# Nanobody design review: DUF1353 domain-containing protein

The target, a DUF1353 domain-containing protein: MSAFTEKLIVSLEKDGKHWQLEKEFEYYTEIFGDRKYIQIPKGFTTDFASIPKIFHSFIEDRDKYNKAAVVHDYLYSSKMFDRKTSDRIFLEAMEVVGISKFKRYLFYLTVRLFGWLYWRGYV

The starting nanobody, numbered sequentially like the target: QVQLVESGGGLVQSGDSLRLSCTASGRRILNFAMGWYRQAPGKRRELVADINIISSTNYADSVKGRFTISRDNTKDTVYLQMNSLKPEDTAVYYCNARYWSGFENYWGKGTQVTVSS

Here is the predicted structure of the unmutated complex.
Amino acid sequence: MSAFTEKLIVSLEKDGKHWQLEKEFEYYTEIFGDRKYIQIPKGFTTDFASIPKIFHSFIEDRDKYNKAAVVHDYLYSSKMFDRKTSDRIFLEAMEVVGISKFKRYLFYLTVRLFGWLYWRGYV
Amino acid sequence: QVQLVESGGGLVQSGDSLRLSCTASGRRILNFAMGWYRQAPGKRRELVADINIISSTNYADSVKGRFTISRDNTKDTVYLQMNSLKPEDTAVYYCNARYWSGFENYWGKGTQVTVSS
């Protein structure tokens, strides 16, 4: 069963841009047929770059979205899976937190089309 | 802002070993992919080795089996152990830190490595 196990606890760094995990954060994914968990360490930082700023106005519940986004940002930074797999895990995570079908597929399509800009590490 | 300072370069003979260090300040390296690049006279800068935030490594074919990259996140330092050095390894070696989103990319000033035959 795909699941989040903890609340996401983040603090904004002095630069006003990067958010740091105050506590490790876990997600269980089942897209491989078996459960695998993704453990994101305390101290991991994100600027929530996985979703373009033009979609921020569609996000009704930032807590729900941010959980899925942190997982996706960590998968992009660690590259423990390929980009296609990482994007499918993002889609799964958005469903788990209850993001509507229309919105989660819109966000998924966006990262499928443009995520390579962040994946390669150069713009 | 991140500043990177390389050390450990020098003049050595073919077959010798050197260990390069790169210490970061400003931000913690645990959030960065770290790398070593080199540039020989008249050549373009090339990747030597990199190491990501989960310590997965990648090496240029020319250095596989001879060079080892490692990181110590508690000291904010990345290392390049260079064994069995060849004259072809002569170059300025640069430390690189890259944030995962690709919009933050920091370089050190470089350290000279010269390998005489």

All structures and binding effects described here were computed, and none was tested by experiment.

## CDR3 and its CDR1 neighbors

The first mutant carried G102→L in the binder's CDR3, where the glycine only grazed target G121. Introducing the leucine decreased the predicted affinity, so the starting design remained the incumbent, the best design so far. The mutant had no reliably modeled position on the target. Glycine allows backbone shapes that leucine resists, which may have mattered in this version of the loop.

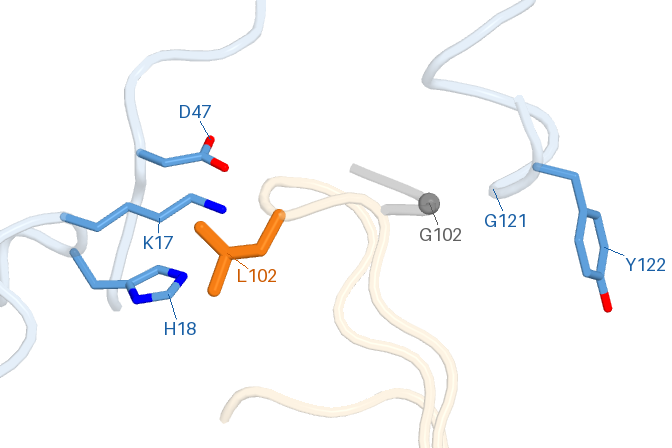
G102→L laid onto the earlier pose, with the old residue in gray, the new side chain in orange and target K17, H18, D47, G121 and Y122 in blue. Each close-up shows one of several predicted models, with close polar atoms joined by dashes; the text counts only contacts that most of the models share.

Y99→L replaced a CDR3 tyrosine that rested against target H18 and hydrogen-bonded to the T45 side chain and the backbone of T45 and T46. Under this swap, the modeled interface became far weaker. No dependable binding geometry emerged. Leucine has neither an aromatic ring nor a hydroxyl, so hydrophobic bulk alone was probably a poor match for this polar patch.

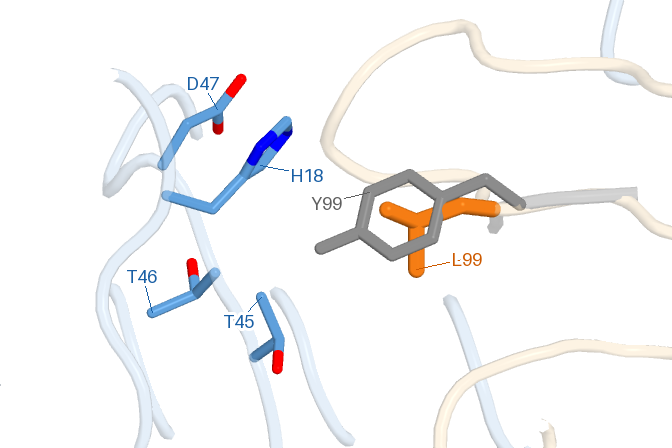
Y99→L beside target H18, T45, T46 and D47.

The next mutant combined N31→H in CDR1 with Y99→R and W100→H in CDR3. Binder N31 had lain against target F44 and T45, hydrogen-bonding to G43 and T45, while Y99 met target H18, T45 and T46. Binder W100 had covered target A49, D73, Y76 and S77. After these swaps, the binder was predicted to hold on more loosely than the incumbent. Its placement was uncertain. Losing two large aromatic side chains plausibly cost packing, but no single swap could be blamed.

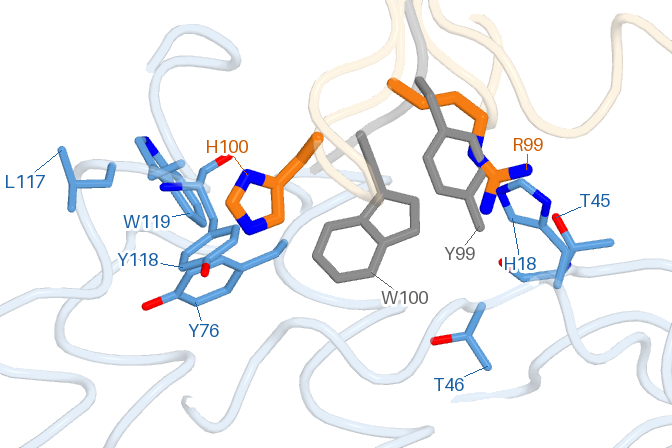
W100→H and Y99→R laid onto the earlier pose, near target H18, T45, Y76 and Y118.

R27→Y in CDR1 came with R98→I and S101→V in CDR3. Binder R98 had leaned on target G121 and Y122, whereas R27 only brushed target H18 and T45, and S101 skimmed target D47, L117 and Y118. Once these swaps were introduced, the nanobody became a weaker binder in the prediction. The new contacts could not be assigned. Each swap made a polar position more hydrophobic, and their effects could not be separated.

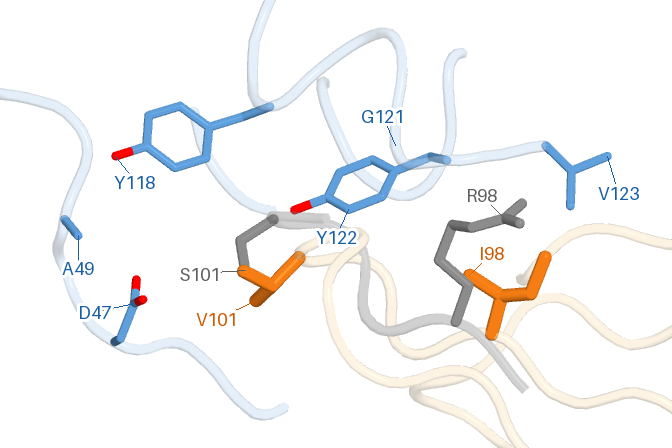
S101→V and R98→I with target D47, A49, Y118 and G121 to V123.

Y99→Q put an amide in place of the binder ring that touched target H18, T45 and T46. Introducing it lowered the computed affinity, and the complex had no well-defined arrangement. Glutamine can form hydrogen bonds, so this result and the leucine result together suggested that the site favored tyrosine's combination of a rigid ring and a polar tip.

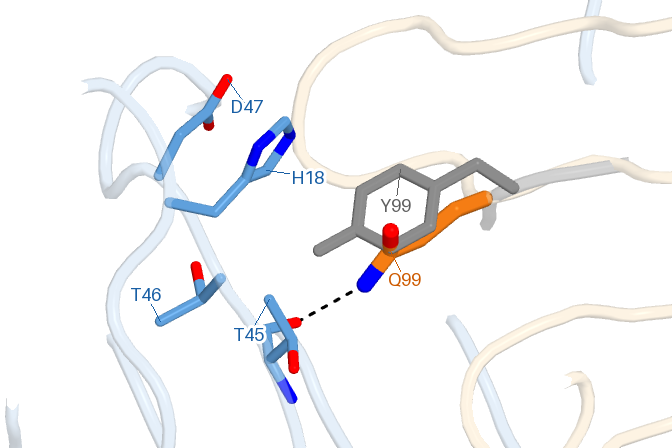
Y99→Q near target H18, T45, T46 and D47.

R98→V and S101→G shortened two CDR3 side chains, the first lying against target G121 and Y122 and the second just reaching target D47, L117 and Y118. Under the pair, the predicted interface weakened. The model gave no trustworthy view of the contacts. Valine's shorter reach or glycine's added flexibility could have been responsible.

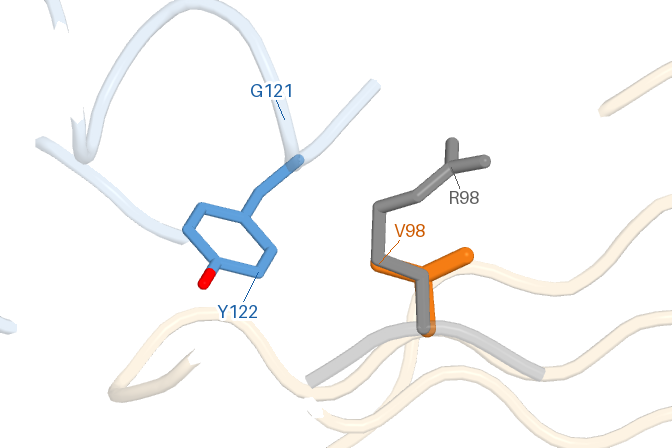
R98→V beside target G121 and Y122.

## CDR2 and the base of CDR3

I54→T altered a CDR2 residue that sat against target S78 and M80. After the swap, the binder was expected to grip less tightly than the incumbent. Where the threonine would lie was unclear. It keeps isoleucine's branching but is smaller and more polar, so it probably offered the target methionine less nonpolar surface.

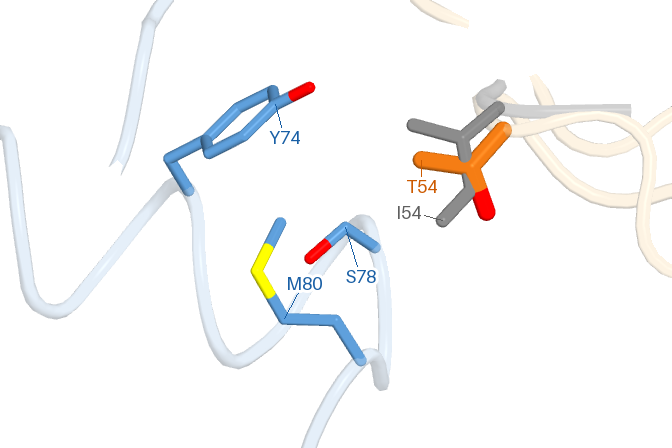
I54→T with target Y74, S78 and M80.

R98→G removed the binder side chain that lay along target G121 and Y122. With glycine there, the nanobody became a weaker predicted binder, without a settled pose. In the starting design, the arginine may have helped through that packing or by supporting the shape of CDR3, which glycine would tend to loosen.

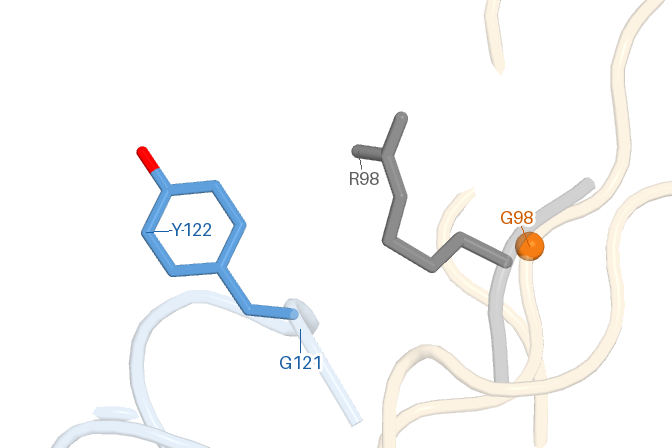
R98→G next to target G121 and Y122.

S56→N changed a CDR2 position with no persistent contact with the target. Introducing it increased the predicted affinity, and this mutant became the incumbent. The asparagine made no lasting contact either, so the contacts did not explain the gain.

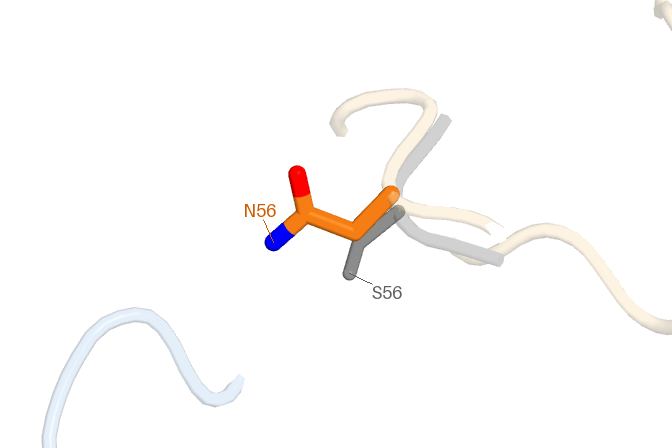
S56→N, with no target residue close enough to be drawn.

## The target strand at G43 to T46 and its surroundings

Y99→Q was tried again, now alongside N56. In this incumbent, the tyrosine touched target H18 and hydrogen-bonded to both the backbone and side chain of T45. Under the swap, the computed interface became weaker. Glutamine kept a bond to the T45 side chain but lost the backbone bond and the H18 packing, and binder W100 lost contact with target A49. A polar tip without the ring apparently did only part of tyrosine's job.

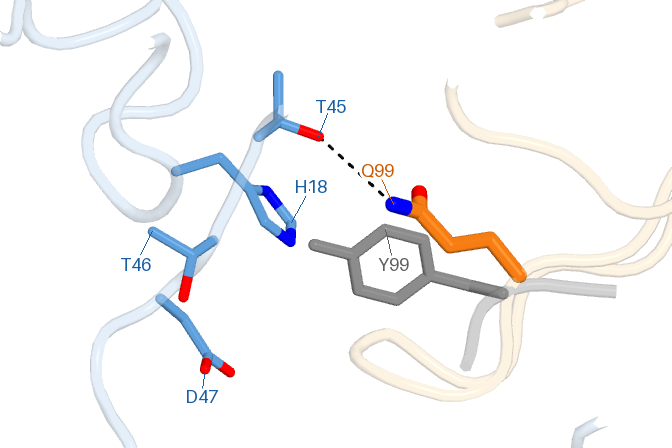
Y99→Q with target H18, T45, T46 and D47.

N31→Y, Y99→N and W100→Y were made together. Binder N31 had engaged target G43 to T45, Y99 had met target H18 and T45, and W100 had spread over target A49, D73, Y76, S77 and Y118. After these swaps, the modeled hold was far looser than the incumbent's. The mutant could not be placed with confidence. Losing Y99 was a likely contributor given the single swaps there, although added bulk at 31 or the smaller ring at 100 may also have hurt.

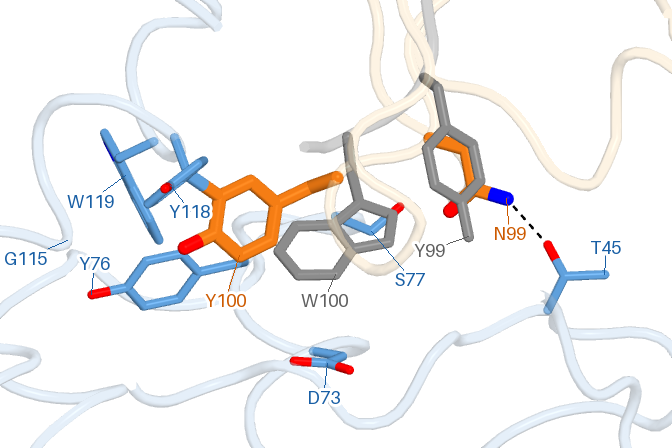
W100→Y and Y99→N among target T45, D73, Y76, S77 and Y118.

N31→S shortened the CDR1 residue bonded to target G43 and T45, while D50→V replaced a CDR2 aspartate that scarcely reached target V123. Once both were introduced, the nanobody became a tighter binder in the model, and both joined N56 in the incumbent.

Binder S31 kept the contact with target F44 and the hydrogen bonds to the T45 backbone and side chain, but not the bond to G43. Binder V50 now nestled against target V123. Elsewhere, binder L30, L47 and I53 gained packing with target P41, Y122 and F44, respectively, while Y99 lost its bond to the T45 side chain. Valine plausibly suited the nonpolar V123 side chain better than a carboxylate did, and serine may have allowed a closer approach to the strand. Neither swap was tested alone.

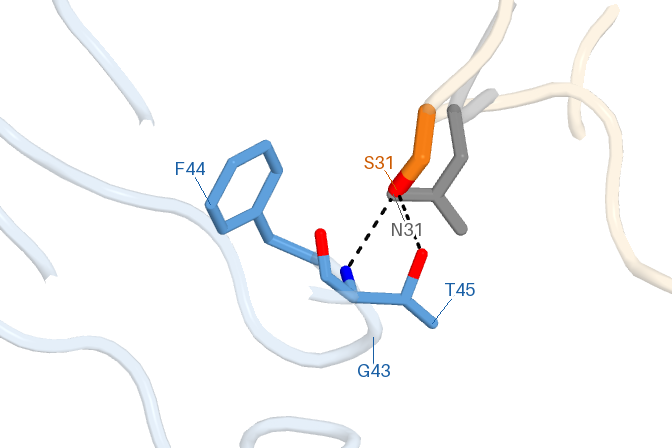
N31→S against target G43, F44 and T45.

M34→V in CDR1 was combined with R98→S and G102→L in CDR3. None of the old residues touched the target consistently in this incumbent, including R98, which had done so at the start. Introducing the three swaps raised the predicted affinity, and all were carried forward.

Binder L102 rested on target D47, while V34 and S98 made no stable contact. Binder R27 gained a hydrogen bond to target T45, and N52 gained one to the backbone of target V123. Binder Y99 picked up packing on target T45 but gave up H18 and the T46 backbone, and L30 lost target P41. These scattered changes suggested that the loops had resettled. G102→L alone had been unfavorable in the starting design, so its effect probably depended on the accompanying or earlier swaps.

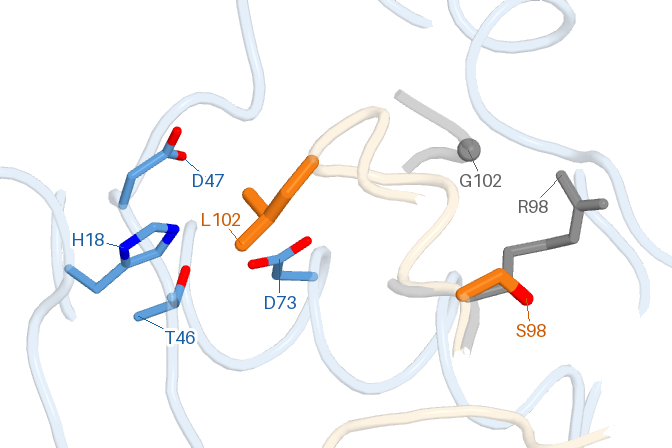
G102→L and R98→S, with the old binder laid onto the new pose, near target H18, T46, D47 and D73.

## CDR1 and the flanks of the interface

R27→I, S31→K and L102→I each changed a contacting residue. Binder R27 now formed a salt bridge with target E13, lay against H18 and hydrogen-bonded to T45. Binder S31 engaged target F44 and T45, and L102 touched target D47. Under these swaps, the predicted interface became much weaker, and no reliable arrangement was found. Isoleucine at 27 could not keep the salt bridge, lysine may have crowded the strand, and altered branching at 102 may have added to the cost.

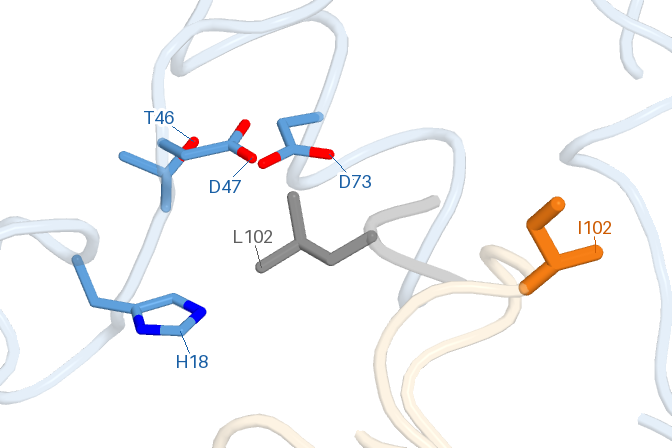
L102→I laid onto the earlier pose, beside target H18, T46, D47 and D73.

Another mutant joined R28→K and S31→D in CDR1 with T57→V in CDR2. Binder R28 and T57 had only glancing contacts with target Q20 and V123, respectively, whereas S31 sat on target F44 and bonded to T45. After the swaps, the binder was predicted to hold on far more loosely than the incumbent. Its contacts were unresolved. A negative charge pressed against the strand at 31 was a reasonable suspect, though that swap was not isolated.

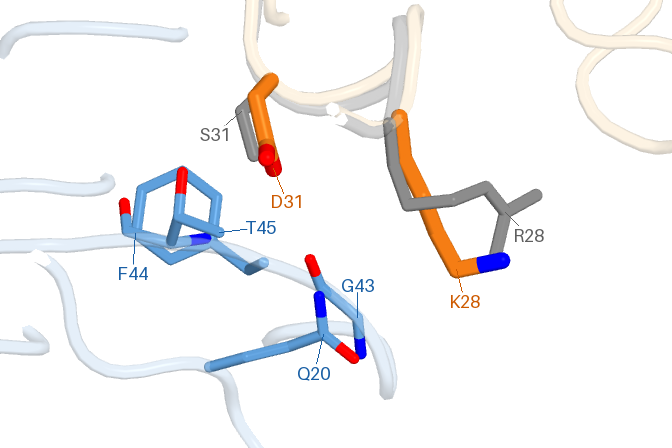
S31→D and R28→K laid onto the earlier pose, with target Q20, G43, F44 and T45.

R27→H, T57→M and L102→G replaced the binder's arginine at target E13, H18 and T45, its threonine near target V123 and its leucine on target D47. Once they were introduced, the nanobody became a far weaker binder by computation.

Binder H27 touched target E13 and T45 and hydrogen-bonded to E13, but the salt bridge was gone. Binder M57 still only grazed target V123, and G102 left target D47 and merely brushed R120. Binder S31 lost its packing on target F44. Binder Y99 regained target H18 and T46 but lost a bond to D73, while W100 traded target R120 for D73. The new contacts evidently did not compensate, perhaps because the charge pair and the leucine had helped hold the loops in place.

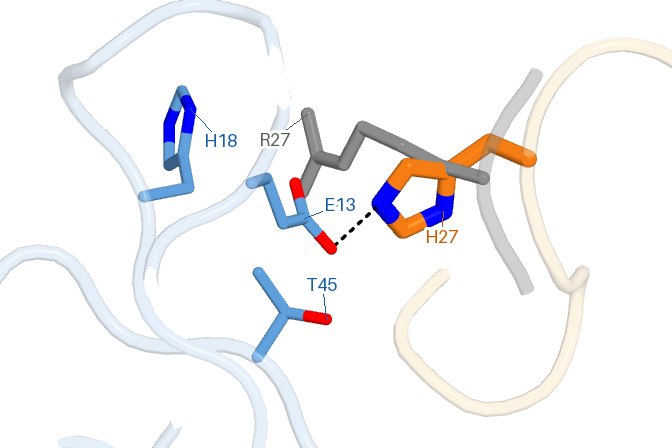
R27→H with target E13, H18 and T45.

I51→S, I54→L and N58→I all fell in the binder's CDR2. I54 had pressed on target S78 and M80, while I51 lightly touched target V123 and N58 skimmed target Y122 and V123. Introducing them sharply decreased the predicted affinity, and the incumbent stayed. The binding geometry was left in doubt. As with threonine, leucine at 54 may have lacked isoleucine's fit, but serine at 51 could also have removed support beneath the loop.

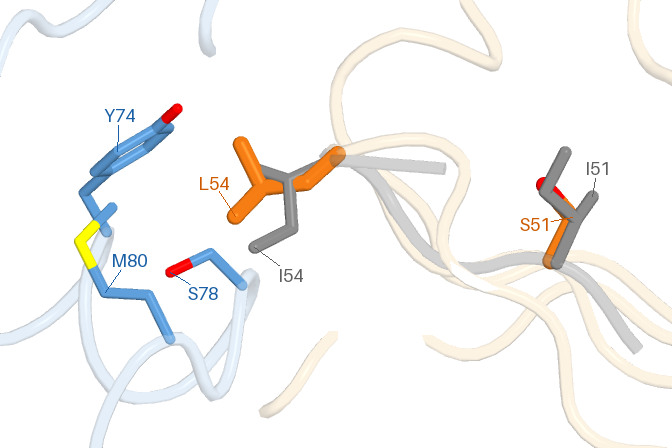
I54→L and I51→S near target Y74, S78 and M80.

## The whole interface

The best design carried N31→S, M34→V, D50→V, S56→N, R98→S and G102→L. It was predicted to bind far better than the start, with moderate confidence in its modeled interface.

Its sequence: QVQLVESGGGLVQSGDSLRLSCTASGRRILSFAVGWYRQAPGKRRELVAVINIISNTNYADSVKGRFTISRDNTKDTVYLQMNSLKPEDTAVYYCNASYWSLFENYWGKGTQVTVSS

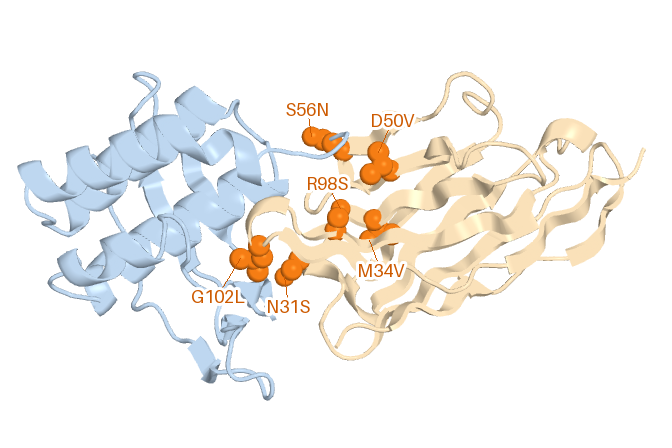
The final complex, with the target in pale blue, the binder in pale orange and side chains that differ from the start as orange spheres.

The predictions favored a binder that gathered hydrogen bonds around target T45. Tyrosine at binder 99 had the clearest support, since every single swap there lowered predicted affinity. It ended up against target F44 and T45, bonded to the T45 backbone and to D73. Combined swaps pointed to a small, neutral hydrogen-bonding residue at binder 31 and an arginine at 27 to pair with target E13. Binder S101 and E104 added bonds to target D73 and H18, respectively.

Around this polar center, the models favored nonpolar packing: binder I54 on target S78 and M80, V50 on target V123 and, in the final loop context, L102 on target D47. Binder W100 finished on target R120 and G121 but was never swapped alone. Binder I53 on target Y74, S77 and S78, L30 on target G43 and F44, and framework L47 on target Y122 were never varied. Asparagine at 56 was favored without a visible contact.

The predictions argued against replacing Y99 or putting threonine at 54 and, less directly, against bulk or charge at 31 and loss of the arginine at 27. Preferences at binder 98 and 102 appeared to depend on the surrounding sequence.